# Mutating a nanobody against an Aeromicrobium single-stranded DNA-binding protein

Our target was the single-stranded DNA-binding protein from Aeromicrobium: MFTSTVTIEGRLAQAPQVFDNLTELVVLTNRRTQDTESGEWSNSDTTRYTVKTFKTLATRASDLQSGEKVIVTGAIITETWTDQTTQEPRYKQVLFADAIGRSV

The starting nanobody, numbered sequentially rather than by an antibody scheme, was: QVQLVESGGGSVQAGGSLRLSCAASGTIFSIHTMGWFRQAPGKEREGVAALIPRFDVPYYADSVKGRFTVSLDNAKNTVYLQMNSLKPEDTALYYCAAANGVRRGFERYGNYDYWGQGTQVTVSA

Computed backbone of the complex, before any changes:
Amino acid sequence: MFTSTVTIEGRLAQAPQVFDNLTELVVLTNRRTQDTESGEWSNSDTTRYTVKTFKTLATRASDLQSGEKVIVTGAIITETWTDQTTQEPRYKQVLFADAIGRSV
Amino acid sequence: QVQLVESGGGSVQAGGSLRLSCAASGTIFSIHTMGWFRQAPGKEREGVAALIPRFDVPYYADSVKGRFTVSLDNAKNTVYLQMNSLKPEDTALYYCAAANGVRRGFERYGNYDYWGQGTQVTVSA
Repeated sequence: MFTSTVTIEGRLAQAPQVFDNLTELVVLTNRRTQDTESGEWSNSDTTRYTVKTFKTLATRASDLQSGEKVIVTGAIITETWTDQTTQEPRYKQVLFADAIGRSV
Repeated sequence: QVQLVESGGGSVQAGGSLRLSCAASGTIFSIHTMGWFRQAPGKEREGVAALIPRFDVPYYADSVKGRFTVSLDNAKNTVYLQMNSLKPEDTALYYCAAANGVRRGFERYGNYDYWGQGTQVTVSA
């Protein structure tokens, strides 16, 4: 079996969304780059990760706050469903978290 | 494509036990939730239990907590539903289901992509 195991570092874009069976986070990552001509710094390559947490991790993740810096390890999973209007398959990549830490 | 085959249904007296099995085959690496549903005559299909195999995380409907246990045998790609202390109201056709993700609400049948044919459980008073 092959999986995409990743570690990301970023900030929560919003407060955690808590549900009966999981806590969902949105983590934004980006890269700071410096323009070679102007010397100015900018944010680039912003990536939005939907992170799903389960069990005791979900309970602990519910205490995180918007803007909080975190490191998340886990697996990238492709979830699928059928669009009720078009009857076509839809896909979304999510990160199933194995661990979450606050970054210092 | 995933195929699900239930077995282990039958008739028992109230207070008895049964163990249902659900064997999965095909492209099972994409399965992230396994669930058990049941449908009694004249009623809607309802979620009974579910398991997230990656984390070994079970969920149970309130009506079965403490009596039913869901488990997984990874080597056989088989999910079990151990049903203890059975009651007449547990009489139903039991279905195994599987999903390509973990969606909000384990009990919602619309969240599942694959279904077995069902196995009958009958509990007499």

All the structures and binding effects that follow were predicted by computation, and none was measured.

## Val57Trp

Consider Val57Trp, in the binder's CDR2: it raised the predicted affinity over the starting design. Valine had rested against target Lys55, and tryptophan kept that partner, while binder Phe55 now leaned on the same lysine. A broad ring plausibly covered the lysine's hydrocarbon stem better. This variant became the parent sequence, the basis for further mutation and comparison.

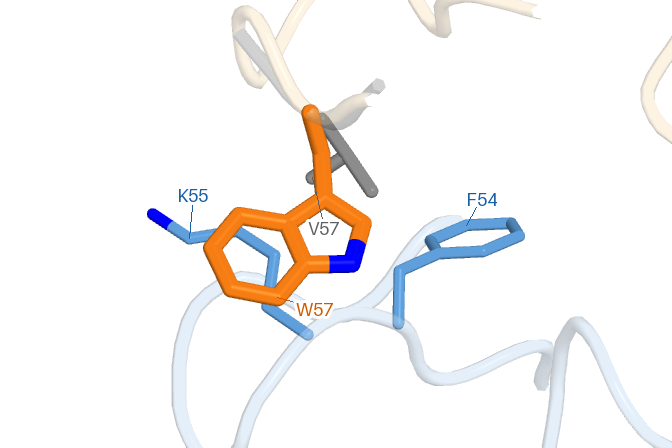
Val57Trp beside target Phe54 and Lys55, with the old side chain gray, the new one orange and the target's residues blue. Throughout, dashed lines are the polar contacts of just the one model drawn; some don't hold up in repeat predictions, and the text doesn't count them.

## Arg54Lys

With Arg54Lys in CDR2, the modelled binder appeared to hold the target far less tightly. Arginine had lain against target Phe96 and formed a salt bridge with target Asp98. Lysine only grazed them, and binder Phe55 also lost target Phe96. Positive charge alone was apparently no substitute for arginine's reach and flat tip.

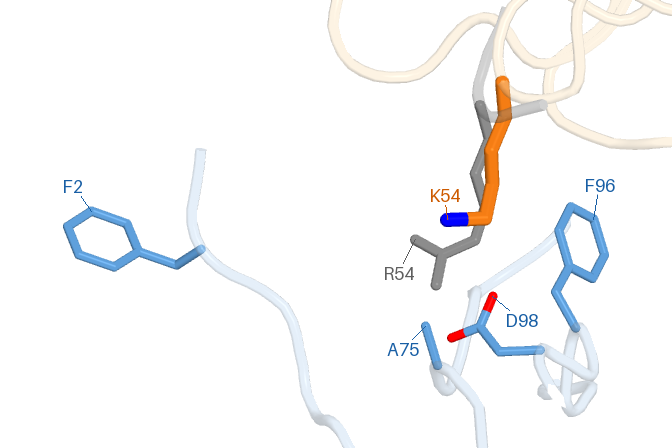
Arg54Lys near target Phe96 and Asp98.

## Arg108Asn

For the Arg108Asn variant, predicted affinity fell relative to the parent sequence. Neither residue at this CDR3 position kept a stable contact with the target. Binder Glu107 moved away from the like-charged target Asp20, which should, if anything, have helped, so the contacts did not explain the loss.

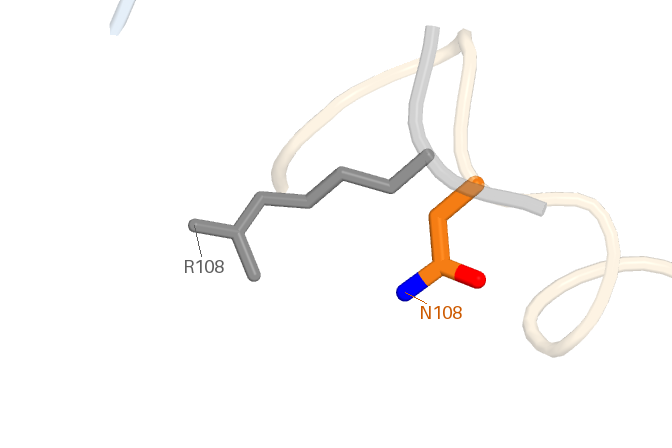
Arg108Asn, with no target residue near enough to draw.

## Phe29Leu

Phe29Leu, in CDR1, weakened predicted binding. Although the phenylalanine had touched target Met1 in the starting design, it had no lasting partner in the parent sequence, and leucine found none either. Any effect may have been indirect, through loop shape.

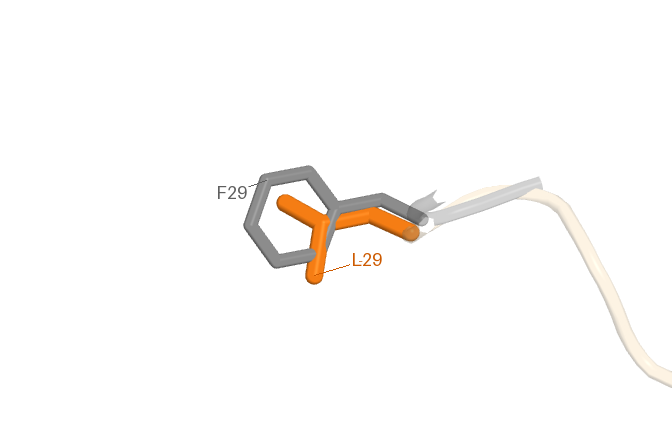
Phe29Leu, with no target residue in drawing range.

## Arg54Leu and Asn100Met

In the mutant carrying Arg54Leu and Asn100Met, computed binding was greatly diminished. Leucine could not replace the salt bridge to target Asp98, and methionine was ill suited to the hydrogen bond that Asn100, in the binder's CDR3, had made with target Thr80. The variant could not be placed reliably on the target, so both explanations remained inferences.

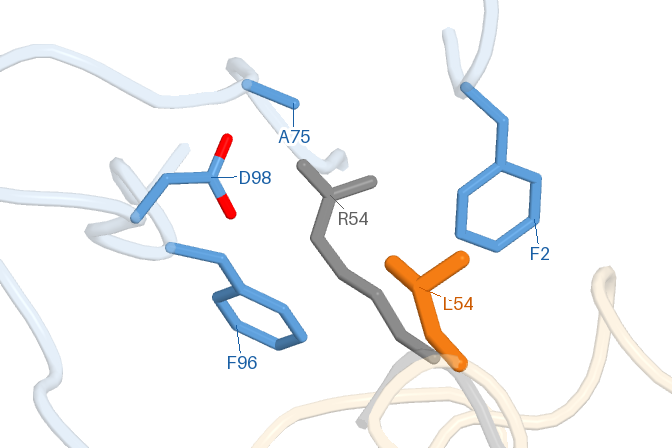
Arg54Leu, overlaid on the earlier pose, near target Phe96 and Asp98.

## Arg54Thr and Arg103Phe

Now consider Arg54Thr with Arg103Phe: predicted affinity was sharply lowered, and no dependable binding geometry emerged. Threonine lacked the length and charge to pair with target Asp98. In CDR3, binder Arg103 had bonded through its backbone to target Asn21 and through its side chain to the backbone of target Thr80, a role phenylalanine could not fully take over.

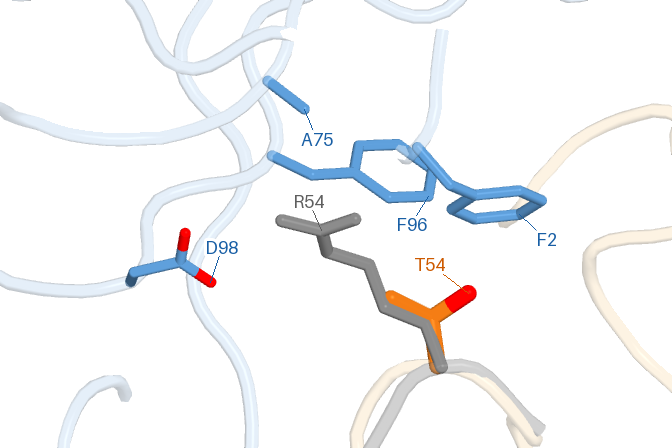
Arg54Thr, superimposed on the earlier pose, beside target Phe96 and Asp98.

## Gly101Leu

With Gly101Leu in CDR3, the binder was predicted to bind much less tightly. Glycine had only brushed target Glu79, and the leucine variant settled into no convincing pose. A branched, purely greasy side chain may have been a poor neighbor for that acidic residue.

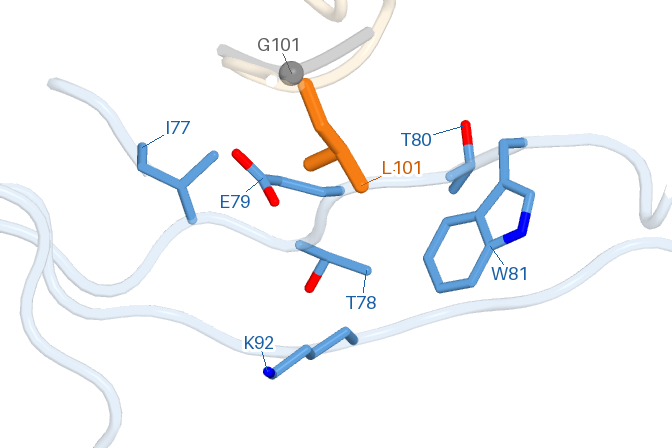
Gly101Leu, laid onto the earlier pose, near target Glu79, Thr80 and Trp81.

## His32Phe and Gly105Pro

For the variant with His32Phe and Gly105Pro, expected affinity fell steeply, and its placement was uncertain. His32, in the binder's CDR1, had nestled against target Ile77 and Phe96, while Gly105 in CDR3 had made a backbone hydrogen bond to target Asn21. Proline's rigid backbone could have disrupted that bond, but this round did not separate the mutations.

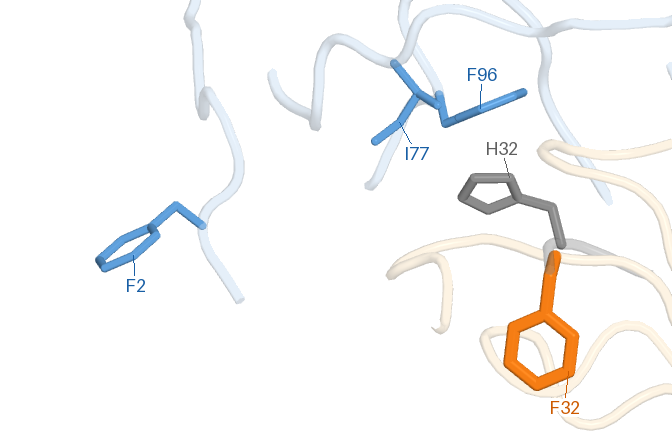
His32Phe beside target Phe2, Ile77 and Phe96.

## Arg104Val and Phe106Val

Arg104Val and Phe106Val, both in CDR3, greatly weakened predicted binding and left no trustworthy pose. The arginine had packed against target Phe19 and paired with target Glu24, whereas the phenylalanine had merely skimmed target Asp20 and Asn21. Two short, branched side chains may have cost both reach and loop shape.

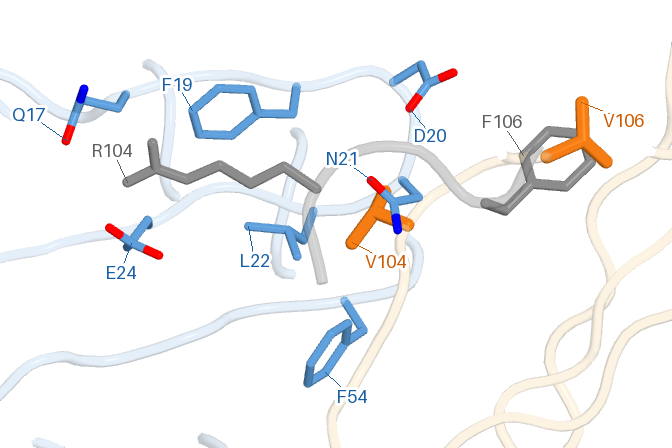
Arg104Val and Phe106Val, overlaid on the earlier pose, near target Phe19, Asp20, Asn21 and Glu24.

## Asn100Trp and Val102Tyr

The next mutant combined Asn100Trp and Val102Tyr; its modelled binding was severely diminished, with no well-defined pose. Binder Asn100 had engaged target Thr80. Binder Val102, also in CDR3, had sat against target Phe54 and Phe96, its backbone bonded to target Lys52 and Glu79. Two large rings probably overcrowded this closely fitted stretch.

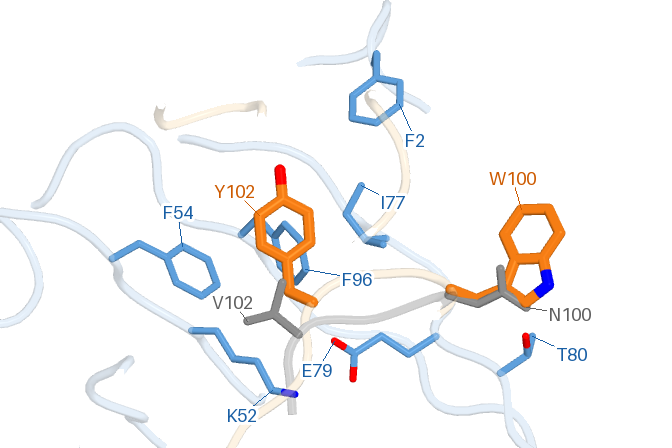
Asn100Trp and Val102Tyr, set onto the earlier pose, among target Phe54, Glu79, Thr80 and Phe96.

## Tyr59Trp

Take Tyr59Trp, in CDR2: predicted affinity was lowered. Tyrosine had touched target Asn21 and hydrogen-bonded to its backbone, but tryptophan held no consistent contact. Neighbors rearranged, with binder Trp57 reaching target Phe54 and binder Phe106 reaching target Asn21, while binder Phe55 exchanged packing for a backbone bond at target Lys55. These shifts apparently did not make up for tyrosine's fit and hydroxyl.

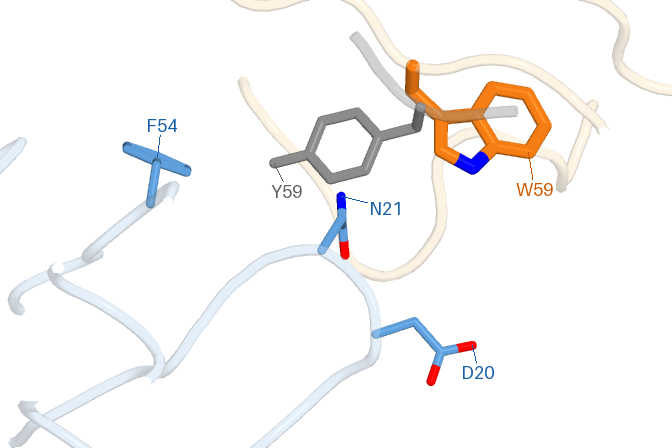
Tyr59Trp near target Asp20, Asn21 and Phe54.

## Phe55Gln and Tyr59Thr

With Phe55Gln and Tyr59Thr, the modelled binder appeared to bind far less tightly, and its position was unresolved. Binder Phe55 had lain across target Phe54, Lys55 and Phe96. Polar glutamine probably suited that surface poorly, and threonine was probably too short to bond to target Asn21 as tyrosine had.

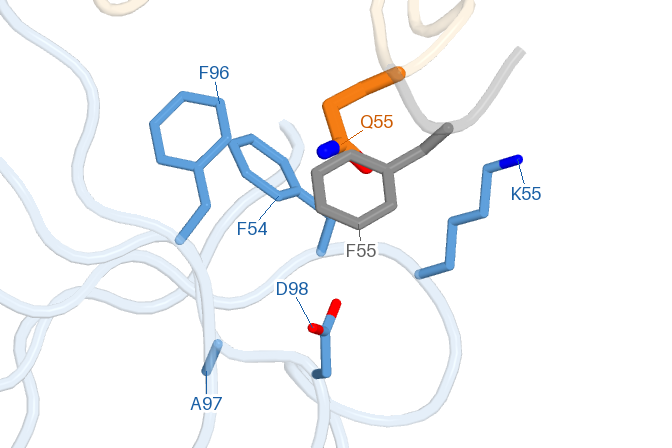
Phe55Gln facing target Phe54, Lys55 and Phe96.

## Arg103Ile and Gly105Asn

For the Arg103Ile and Gly105Asn variant, computed affinity dropped a long way, without a reliable pose. Both original CDR3 residues had made backbone hydrogen bonds to target Asn21. Such bonds depend on loop conformation, which either mutation could have disturbed.

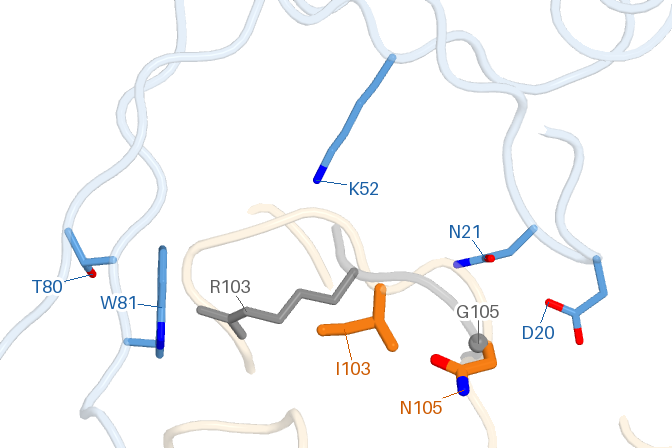
Arg103Ile and Gly105Asn, laid onto the earlier pose, near target Asp20, Asn21 and Thr80.

## Asp56Asn and Gly101Arg

Asp56Asn and Gly101Arg together strengthened predicted binding. Position 56, in CDR2, had no regular target partner before or after. At 101, where glycine had hardly reached target Glu79, arginine packed against both Glu79 and target Trp81. Unlike leucine, it offered a charged, flat tip suited to an acid beside an aromatic ring.

New hydrogen bonds joined binder Gly105, Gly110 and Asp113 to target Asp20, Gln84 and Thr82, respectively, although binder Arg104 lost its salt bridge to target Glu24. The contacts pointed toward the new arginine, but neither mutation was tested alone. Both were carried into the new parent sequence.

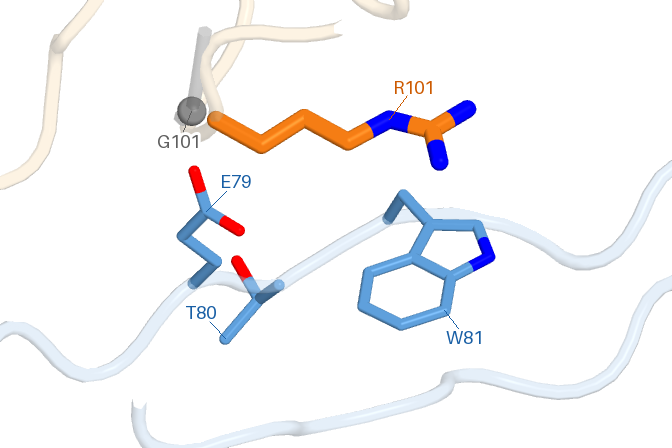
Gly101Arg beside target Glu79, Thr80 and Trp81.

## His32Phe and Arg101Gly

In the His32Phe and Arg101Gly mutant, predicted binding was greatly diminished. Phenylalanine abandoned histidine's contacts with target Ile77 and Phe96, which binder Ile31 picked up. Glycine gave up the packing against target Glu79 and Trp81, and binder Asn100 lost part of its hold on target Thr80. Either mutation, or both, could have been responsible.

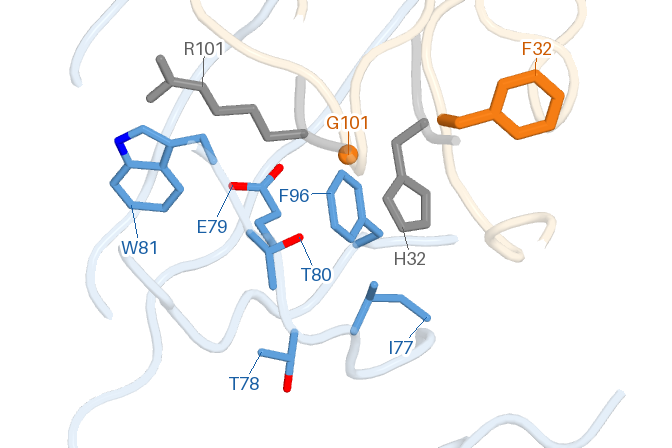
His32Phe and Arg101Gly among target Ile77, Glu79, Trp81 and Phe96.

## Phe55Leu

Consider Phe55Leu: relative to the parent sequence, expected affinity was lowered. Leucine still met target Phe54, but lost target Phe96 and held target Lys55 only through a backbone bond. Binder His32 also slipped off target Phe96, and binder Asp113 off target Thr82, suggesting that the disturbance spread beyond CDR2.

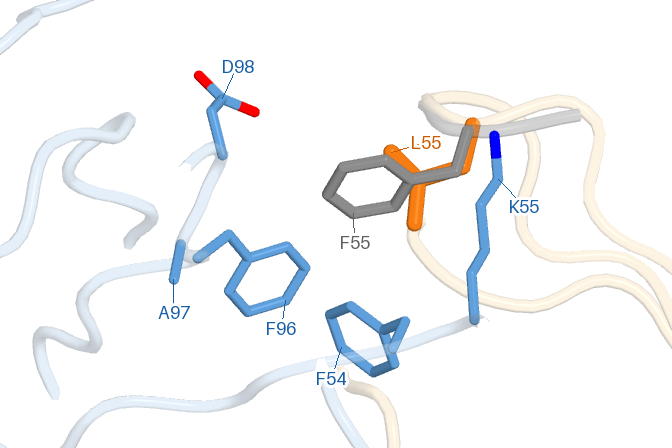
Phe55Leu near target Phe54, Lys55 and Phe96.

## Val102Ile and Gly110Asp

With Val102Ile and Gly110Asp in CDR3, the binder was predicted to bind less tightly. Isoleucine retained valine's contacts with target Lys52, Phe54, Glu79 and Phe96, and aspartate retained the backbone bond to target Gln84. The contacts therefore offered no explanation.

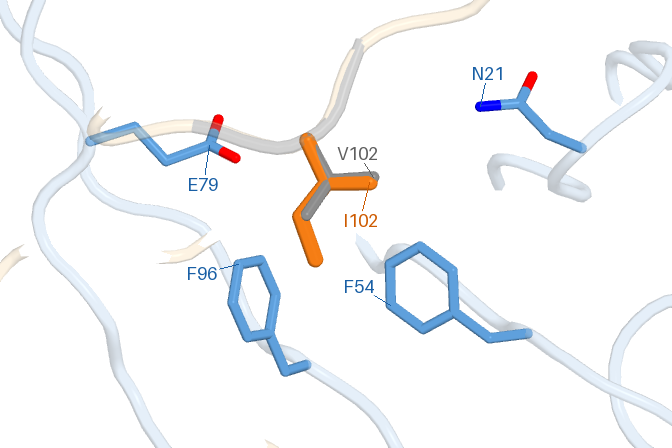
Val102Ile among target Asn21, Phe54, Glu79 and Phe96.

## Phe55Ile

For the Phe55Ile variant, predicted affinity stayed about level. Isoleucine lost target Phe96, and binder Gly105 lost its bond to target Asp20. Unlike leucine, however, isoleucine packed against target Lys55 as well as Phe54, which may explain why it was tolerated. The parent sequence kept phenylalanine.

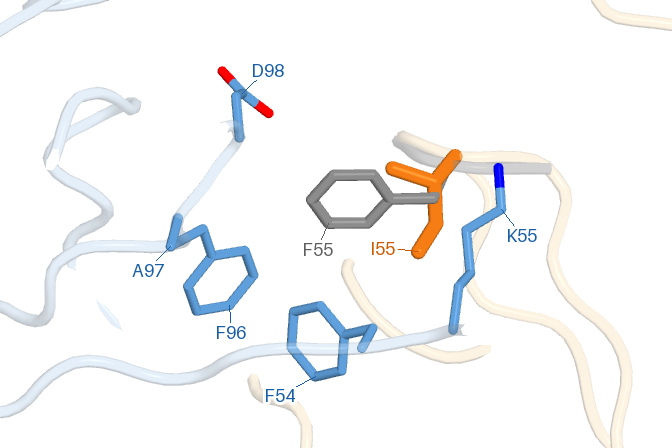
Phe55Ile near target Phe54, Lys55 and Phe96.

## Asn100Tyr and Arg101Ile

Asn100Tyr with Arg101Ile greatly weakened computed binding, and no credible pose remained. Asparagine had bonded to target Thr80 through both backbone and side chain, while arginine had covered target Glu79 and Trp81. More hydrophobic replacements probably fitted this largely polar strand badly, though their separate effects were unknown.

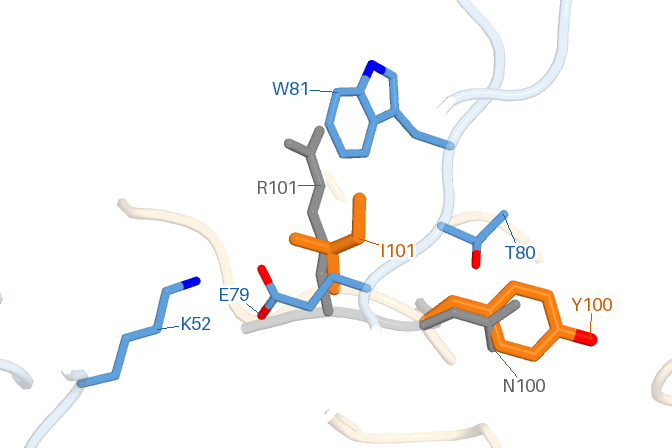
Asn100Tyr and Arg101Ile, overlaid on the earlier pose, near target Glu79, Thr80 and Trp81.

## Val57Trp, Asp56Asn and Gly101Arg together

The best design carried Val57Trp, Asp56Asn and Gly101Arg. It was predicted to bind far better than the starting nanobody, with moderate confidence in its modelled interface.

Its sequence was: QVQLVESGGGSVQAGGSLRLSCAASGTIFSIHTMGWFRQAPGKEREGVAALIPRFNWPYYADSVKGRFTVSLDNAKNTVYLQMNSLKPEDTALYYCAAANRVRRGFERYGNYDYWGQGTQVTVSA

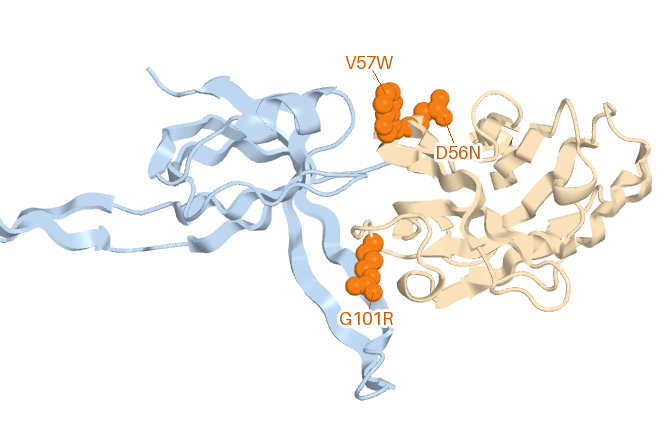
The whole complex, with the target pale blue, the binder pale orange and the side chains from Asp56Asn, Val57Trp and Gly101Arg as orange spheres.

So what did this target want? In CDR2, the predictions favored arginine at 54 against target Phe96 and Asp98, phenylalanine or isoleucine at 55 against target Phe54 and Lys55, tryptophan at 57 over that lysine, and tyrosine at 59 bonded to target Asn21.

Elsewhere the evidence came mostly from paired mutations and was less decisive. The favored binder had histidine at 32 against target Ile77 and Phe96, a small polar asparagine at 100 for target Thr80, arginine at 101 for target Glu79 and Trp81, and a compact valine at 102 against the target's phenylalanines. Binder Arg103, Arg104 and Gly105 followed the target loop from Phe19 to Asn21.

The predictions argued against replacing binder Arg54, even with lysine, and against putting bulky hydrophobic residues at 100 to 102 or stiffening the loop at 105. They also cautioned against treating residues without contacts as free to change, since mutating binder Phe29 or Arg108 cost predicted affinity.